How does a small protein grip a surface that mixes long, positively charged side chains with hydrophobic patches and exposed backbone? Each calls for different chemistry, and a binder must supply it all within one fold. Our target is a GNAT family acetyltransferase from Renibacterium salmoninarum.

Target sequence: MRVEADPVNLFAAFDHGKRSAPAPAGLLIRGPVESDFRALERIEQLIRGGDGEARRSSWVRSIEREDALLMVAEIGSAVVGYAKASRLEPAADDVARPGFYLVGCSVHPEFRRQSVGRELTKARLSWIAERADEAWYFCNARNESSVAMHDEFGFSEVLRAERIYGVQFSGGEGLLLRAKLIVH

We start from a 65-residue minibinder, three helices followed by a loop.

Starting sequence: MTKEEIRKLADEAQPYLMEAAALRNQGKLEEAQEVYDRMMERISTEELELIYDEYPNPGFAYPGL

Backbone model:
């Protein structure tokens, strides 16, 4: 059994393995501009349905808050994905811990499996590492690909629950994951 | 509106969002939209914005990444 206090170095483990593919040619991870929002709405509708416009307030707030991040992935002139991170302050009866979370990653379906999600995650973890010595994530326990990708970044299971940060999970089980970071 | 009030509102929305996501994962896009539309009969657009602002990961609909 490993002692959690140290020895996981997220960036060192990621940089040393041959698991990481090179970023696609022309991939740019950047901050958002308001003209991106229509593309983000389209990506959300393709993935999750519904009214992507309902998320605009959340995106604006992610730009305005110092404890939140919105990153956009661009290939050529096309926006192909985005991802968010933010500090969360869970309710007293929640199993989630206060801290910095990866809080969404959406990649246009036609651009999946081209390391876009991985590069967005690297950017978010770099941003969190400037602010904290750990990063948090939660997802559906059935989302095996997400768990595997986050394992590559040094995330490990902290607990399982039916509800995490107010979120319910199909299948009744969510995973709360944590990675230790090296603070710069 | 308080965080607890938003949480209760999100609890009302979650079953619809989860069902719509499951239908979308099955490729049943029209059925998923119908479920979403039924949610919108109970949850206003402004209320949904508050939910998404408080719950930054849209875990109510859990497709793969």
């Amino acid at each position: 059994m490993r002692v959690e206090a140290d020895p996981v170095n997220l960036f060192a483990a990621f940089d040393h393995g041959k698991r990481s593919a090179p970023a696609p040619a022309g991939l740019l991870i950047r901050g958002p501009v308001e003209s991106d929002f229509r593309a983000l709405e389209r990506i959300e509708q393709l993935i999750r349905g519904g009214d992507g416009e309902a998320r605009r307030s959340s995106w604006v707030r992610s730009i305005e808050r110092e404890d939140a991040l919105l990153m956009v992935a661009e290939i050529g002139s096309a926006v192909v994905g985005y991802a968010k991170a933010s500090r969360l302050e869970p309710a007293a009866d929640d199993v989630a811990r206060p801290g910095f979370y990866l809080v969404g990653c959406s990649v246009h379906p036609e651009f999946r499996r081209q390391s876009v999600g991985r590069e967005l995650t690297k950017a978010r973890l770099s941003w969190i590492a400037e602010r904290a010595d750990e990063a948090w994530y939660f997802c559906n326990a059935r989302n095996e690909s997400s768990v595997a990708m986050h394992d590559e970044f040094g995330f490990s299971e902290v607990l399982r629950a039916e509800r995490i940060y107010g979120v319910q999970f199909s299948g009744g089980e969510g995973l709360l994951l944590r990675a230790k970071l090296i603070v710069h | 509106m308080t965080k607890e009030e938003i949480r209760k509102l999100a609890d009302e929305a979650q079953p619809y969002l989860m069902e719509a996501a499951a239908l979308r994962n099955q490729g049943k896009l029209e059925e998923a939209q119908e479920v979403y539309d039924r949610m919108m009969e109970r949850i206003s657009t402004e209320e949904l914005e508050l939910i998404y602002d408080e719950y930054p990961n849209p875990g109510f609909a859990y497709p793969g990444l």

Every structure and ranking here comes from computer prediction, with nothing measured. Each mutant is made from, and compared with, the reference, our best design so far. All substitutions are in the binder.

## p.Tyr52Phe + p.Tyr55Ser

In helix 3, binder Tyr52 rests against target Ala54 and Arg55, while loop residue Tyr55 meets target Tyr165. The mutant ranks lower. It has no reliable predicted pose, so we cannot tell whether the missing hydroxyl or the missing ring matters more.

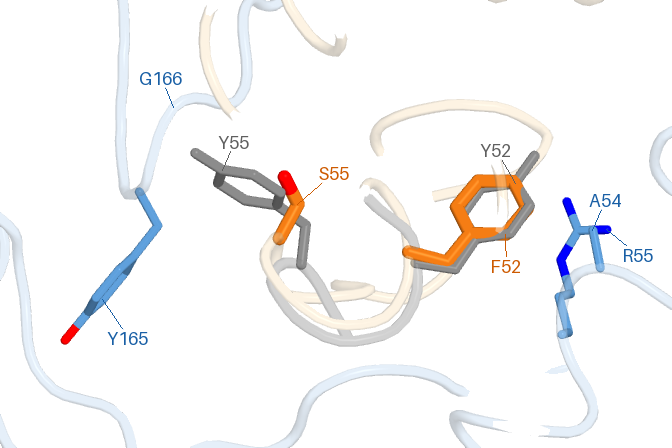
p.Tyr52Phe + p.Tyr55Ser near target Ala54, Arg55 and Tyr165, with old side chains gray, new ones orange and target residues blue. The close-ups each come from a single predicted structure, whose polar contacts are dashed; the text counts only contacts that most of the models share.

## p.Pro58Asp

Loop residue Pro58 only grazes target Arg48 and Arg55. This mutant ranks higher and becomes the reference. The pose shifts, and Asp58 forms salt bridges with target Arg48, Arg55 and Lys84, despite the nearby Glu44. Its backbone also pairs with target Val103. Charge may help, as may freeing the loop from proline's ring.

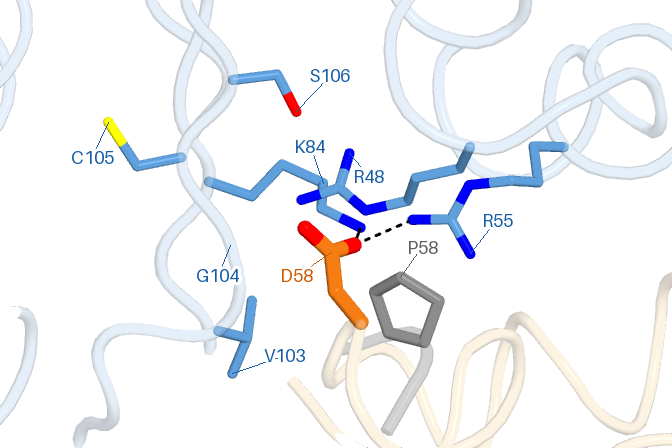
p.Pro58Asp among target Arg48, Arg55, Lys84 and Val103.

## p.Asp58Ala + p.Ala61Gly

Now we remove that salt-bridging aspartate, along with the methyl of loop residue Ala61, which brushes target Arg55. The pair ranks higher, and we keep both. In another shifted pose, Ala58 makes little contact, but the Gly61 backbone hydrogen-bonds to target Asn140 and Ser170. Glycine's flexibility may allow this, though we cannot separate the substitutions. Evidently the salt bridges are dispensable here.

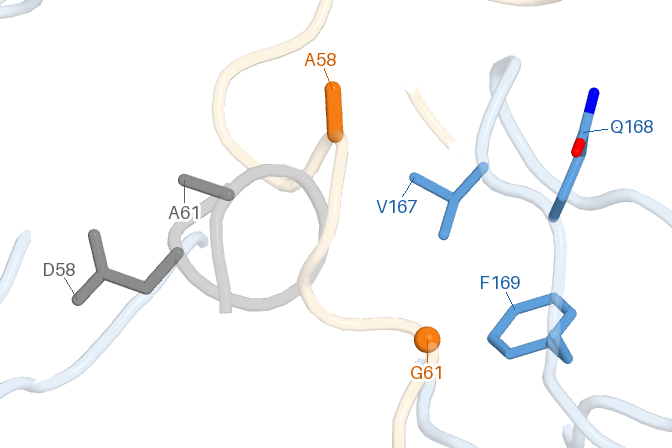
p.Asp58Ala + p.Ala61Gly near target Val167, Gln168 and Phe169, with the old binder laid onto the new pose.

## p.Ala20Lys

Ala20, in helix 1, has no lasting contact with the target. Lysine ranks higher, giving us a new reference. It lies against target Gly49 and hydrogen-bonds to the Arg48 backbone, so the gain probably comes from reaching a loop that alanine cannot.

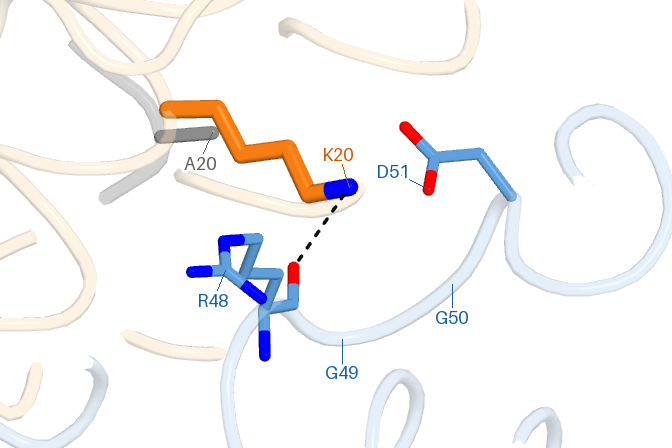
p.Ala20Lys beside target Arg48 and Gly49.

## p.Phe60Lys

In the binder's loop, Phe60 leans on target Arg48 and Arg55. The ranking falls far lower, and no dependable pose emerges. An aromatic face can lie comfortably against arginine, whereas lysine's positive charge is likely repelled.

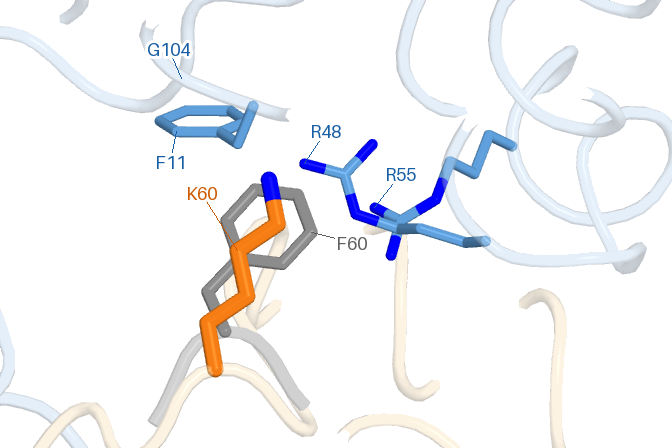
p.Phe60Lys near target Arg48 and Arg55, with the mutant laid onto the earlier pose.

## p.Asp11Glu

From helix 1, Asp11 makes a salt bridge with target Arg163 and a backbone hydrogen bond to Gln168. Glutamate ranks lower. It keeps the charge yet scarcely reaches Arg163, which suggests that the carboxylate's placement matters.

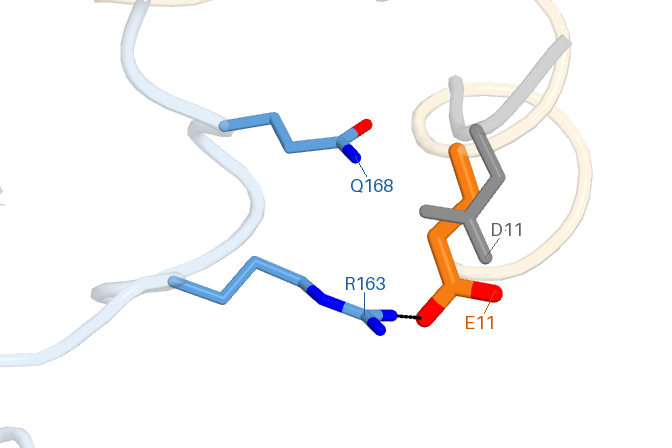
p.Asp11Glu with target Arg163 and Gln168.

## p.Glu49Met + p.Tyr52Asn

Both helix 3 residues contact target Ala54, and Tyr52 also covers Arg55 and hydrogen-bonds to Asp51. The result ranks far lower, without a trustworthy pose. Losing the broad ring is a plausible cause, but the methionine could also contribute.

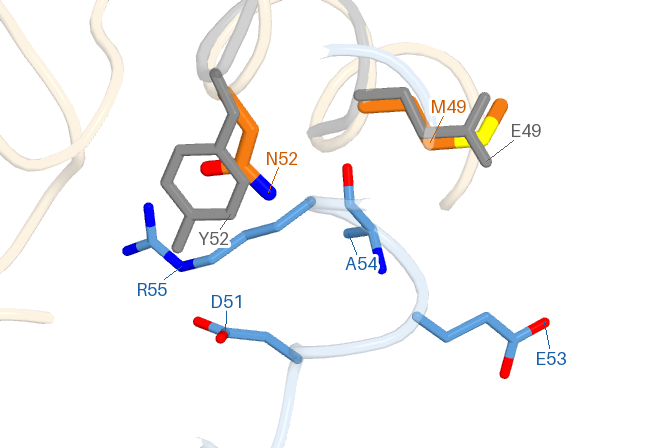
p.Glu49Met + p.Tyr52Asn near target Asp51, Ala54 and Arg55, with the mutant laid onto the earlier pose.

## p.Gln14Phe + p.Asp53Glu

Gln14, in helix 1, hydrogen-bonds to the backbone of target Gly166 and Gln168. Asp53, in helix 3, engages target Ser57, Ser58 and Arg61. Together the substitutions rank lower. Phe14 touches target Val167 but cannot make glutamine's bonds, while Glu53 retains the Arg61 salt bridge and misses the Ser58 backbone. Either loss could be responsible.

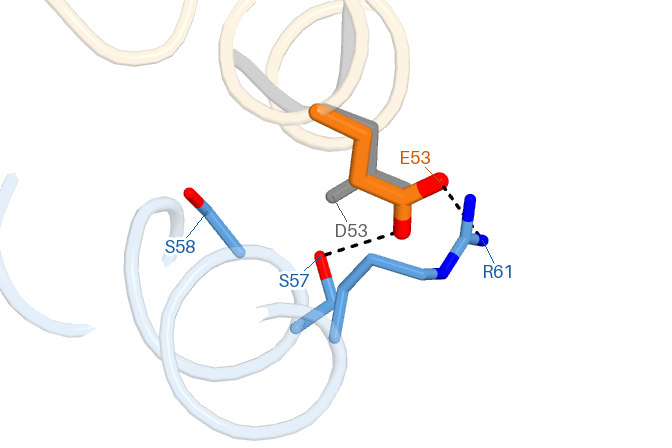
p.Asp53Glu with target Ser57, Ser58 and Arg61.

## p.Lys20His + p.Ala58Phe

Binder Lys20 contacts target Arg48 and Gly49, and Ala58 skims target Arg55 and Val167. This combination ranks higher and takes over as the reference. His20 stays against Gly49 without the bond to Arg48, and the Phe58 backbone hydrogen-bonds to target Arg55. Binder Pro56 also regains contact with target Lys84 and Leu88. The loop may be better seated, but neither substitution can claim the credit alone.

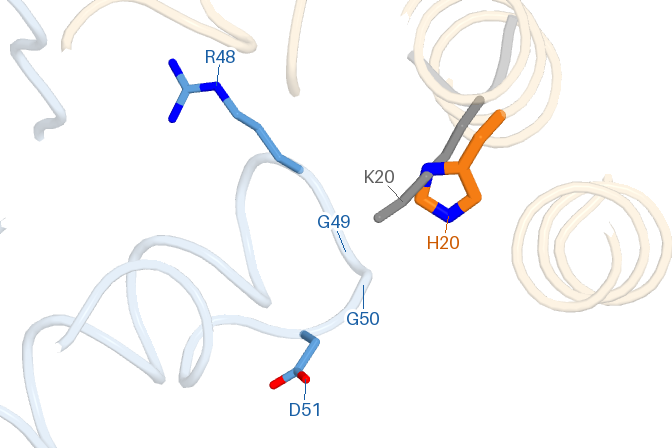
p.Lys20His beside target Arg48 and Gly49.

## p.Pro56Arg

Loop residue Pro56 nestles against target Leu88, Val103 and Tyr165, its backbone bonded to Lys84. Arginine ranks far lower. The pose moves, and Arg56 keeps the Leu88 contact but approaches the positive target Arg65. Poor fit in a compact hydrophobic spot is the likely problem, perhaps worsened by repulsion.

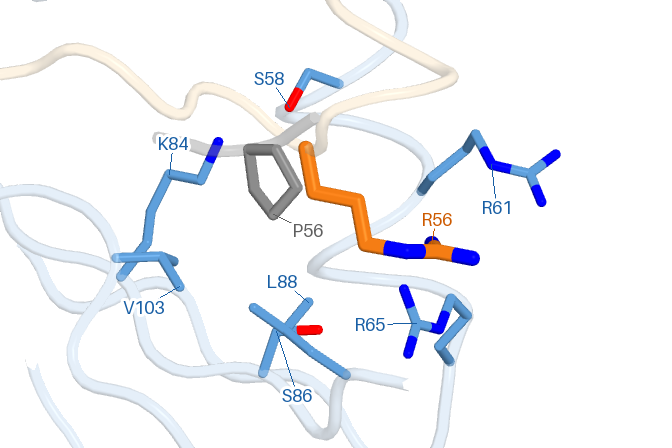
p.Pro56Arg among target Arg65, Lys84, Leu88 and Val103.

## p.Glu49Lys + p.Tyr52Leu

We return to helix 3, where Glu49 touches target Ala54 and Tyr52 spans Ala54 and Arg55. Here the mutant ranks far lower. Both new side chains keep those partners, so local contacts do not explain it. The pose does shift, and binder Asn57 loses its hydrogen bond to the backbone of target Phe138.

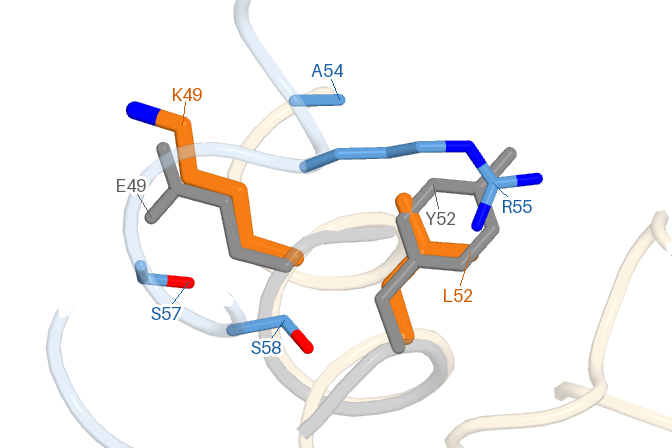
p.Glu49Lys + p.Tyr52Leu facing target Ala54 and Arg55.

## p.Arg24Ala + p.Phe60Leu

Arg24, in helix 1, bonds to the backbone of target Leu46 and lies along Arg48 and Gly49. Binder Phe60 now sits on target Arg48, Gly104 and Cys105. The double mutant ranks far lower, and its pose is uncertain. Both substitutions shrink side chains around target Arg48, and either could undermine that patch.

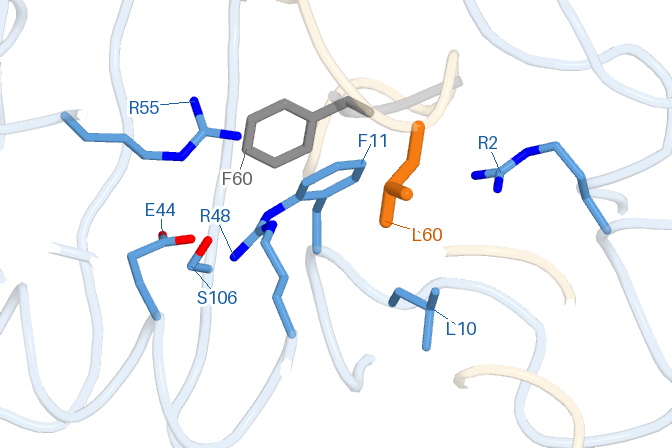
p.Phe60Leu near target Glu44, Arg48 and Arg55.

## p.Pro56Trp + p.Gly64Ser

Binder Pro56 occupies the patch at target Leu88, Val103 and Tyr165, while Gly64, further along the loop, lightly touches target Ile47. This pair ranks far lower. In an altered pose, both new residues make only glancing contact, and binder Asn57 loses its bonds to the target backbone. Tryptophan may be too bulky, though the serine's part is unresolved.

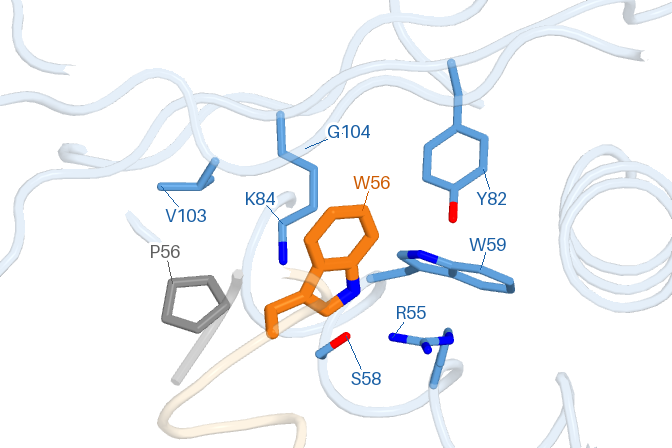
p.Pro56Trp among target Arg55, Lys84 and Val103.

## p.Tyr55Arg

Binder Tyr55 lies over target Tyr165 and Gly166. With arginine, the design ranks lower. The new side chain keeps both contacts and adds a hydrogen bond to the Gly166 backbone, but brings positive charge near target Arg163. That repulsion, or the loss of the ring, may outweigh the bond.

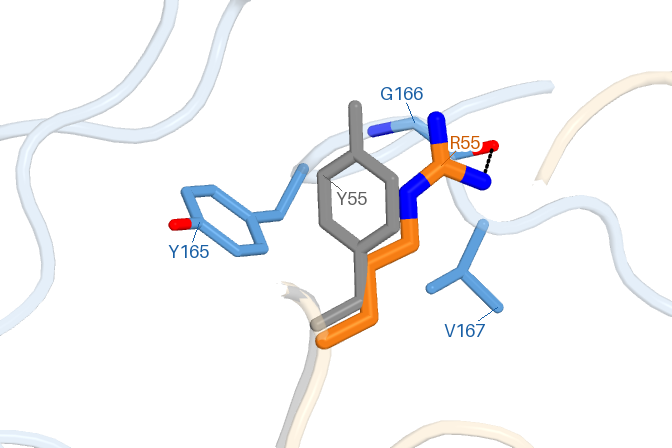
p.Tyr55Arg against target Tyr165 and Gly166.

## p.Pro56Gln

Next, a neutral side chain replaces the proline that contacts target Lys84, Leu88, Val103 and Tyr165. It ranks far lower. Gln56 retains only Val103. Charge therefore cannot be the whole story at this position, and proline's compact, rigid ring probably both fills the patch and shapes the loop.

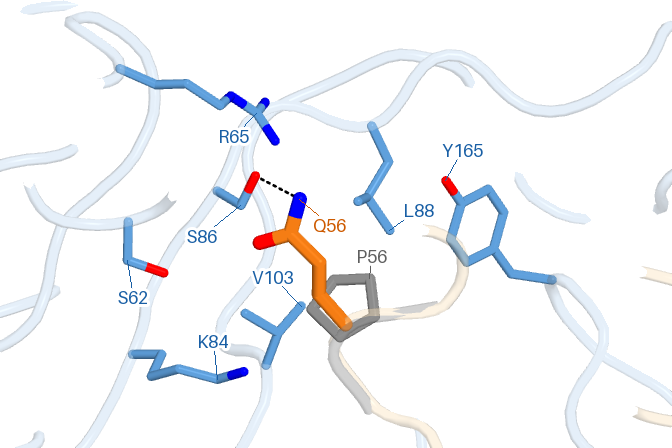
p.Pro56Gln among target Lys84, Leu88, Val103 and Tyr165.

## p.Gln14Ile

Binder Gln14 rests on target Val167 and Gln168 while bonding to the backbone of Gly166 and Gln168. On its own, isoleucine sends the ranking far lower. Only contact with Gln168 survives. Like phenylalanine earlier, it lacks the amide that this exposed backbone seems to need.

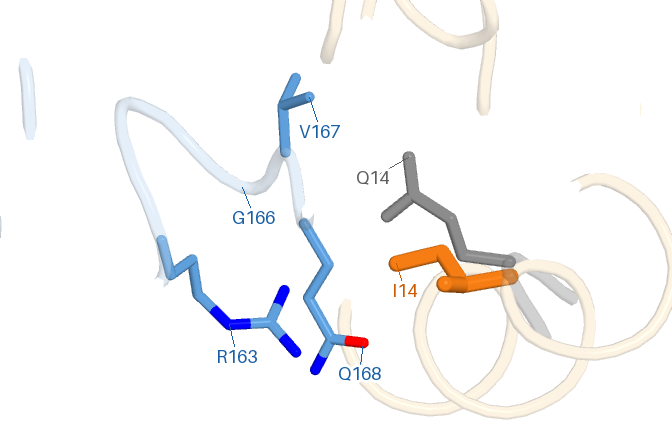
p.Gln14Ile beside target Gly166, Val167 and Gln168.

## p.Glu54Asp

At the end of helix 3, Glu54 has just a faint contact with target Tyr165. The shorter acid ranks far lower. Its own contact is equally faint and explains little. However, binder Asp53, Pro56 and Asn57 each lose an interaction, suggesting a disturbance where the helix becomes the loop.

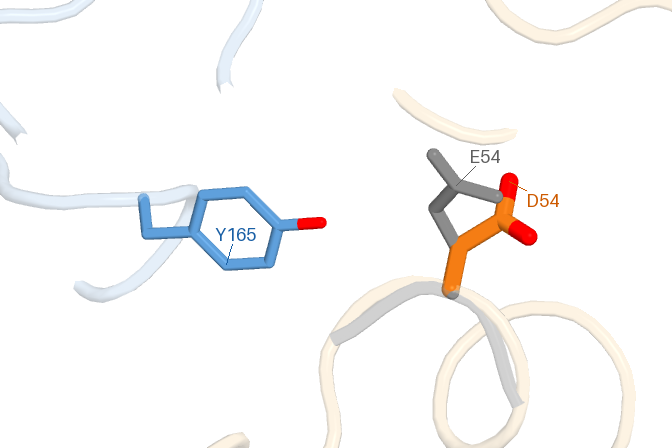
p.Glu54Asp next to target Tyr165.

## p.Asp11Val + p.Pro63Tyr

Binder Asp11 pairs with target Arg163, and loop residue Pro63 hardly meets target Ser170. The mutant ranks far lower. Tyr63 reaches target Arg48, but Val11 has no stable partner, and binder residues 55 to 57 lose contacts. The missing salt bridge and a reshaped loop are both plausible causes.

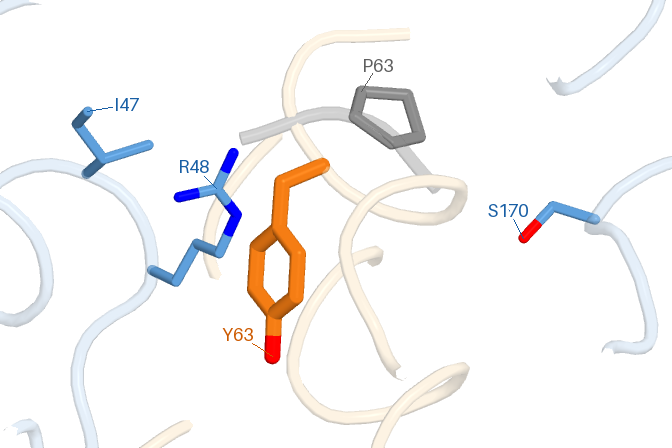
p.Pro63Tyr near target Ile47, Arg48 and Ser170.

## What this target wants

The best design carries p.Ala20His + p.Pro58Phe + p.Ala61Gly. It ranks far higher than the start, with a confidently predicted interface, though real binding remains untested.

Final sequence: MTKEEIRKLADEAQPYLMEHAALRNQGKLEEAQEVYDRMMERISTEELELIYDEYPNFGFGYPGL

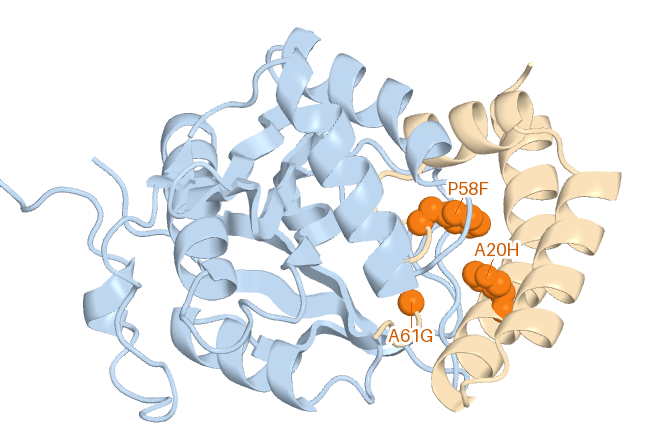
The whole final complex, with the target pale blue, the binder pale orange and side chains that differ from the start as orange spheres.

In helix 1, the predictions favor Asp11 for target Arg163, the Gln14 amide for the backbone around target Gly166, and a side chain at 20 long enough to reach target Gly49. Binder Met18, Arg24 and Tyr36 also contribute contacts, though none is tested alone.

In helix 3, they favor Glu54 over aspartate. Tyr52 over target Ala54 and Arg55, and Asp53 facing target Arg61, also look worth keeping, on evidence from paired substitutions only.

In the loop, they favor Tyr55 against target Tyr165, a compact Pro56 on target Leu88 and Val103, and an aromatic Phe60 beside target Arg48. Asn57, never substituted, and Gly61 supply hydrogen bonds, while position 58 accepts quite different replacements for proline.

The predictions argue against positive charge at binder positions 55, 56 and 60, hydrophobic replacements for Gln14, and any assumption that aspartate and glutamate are interchangeable.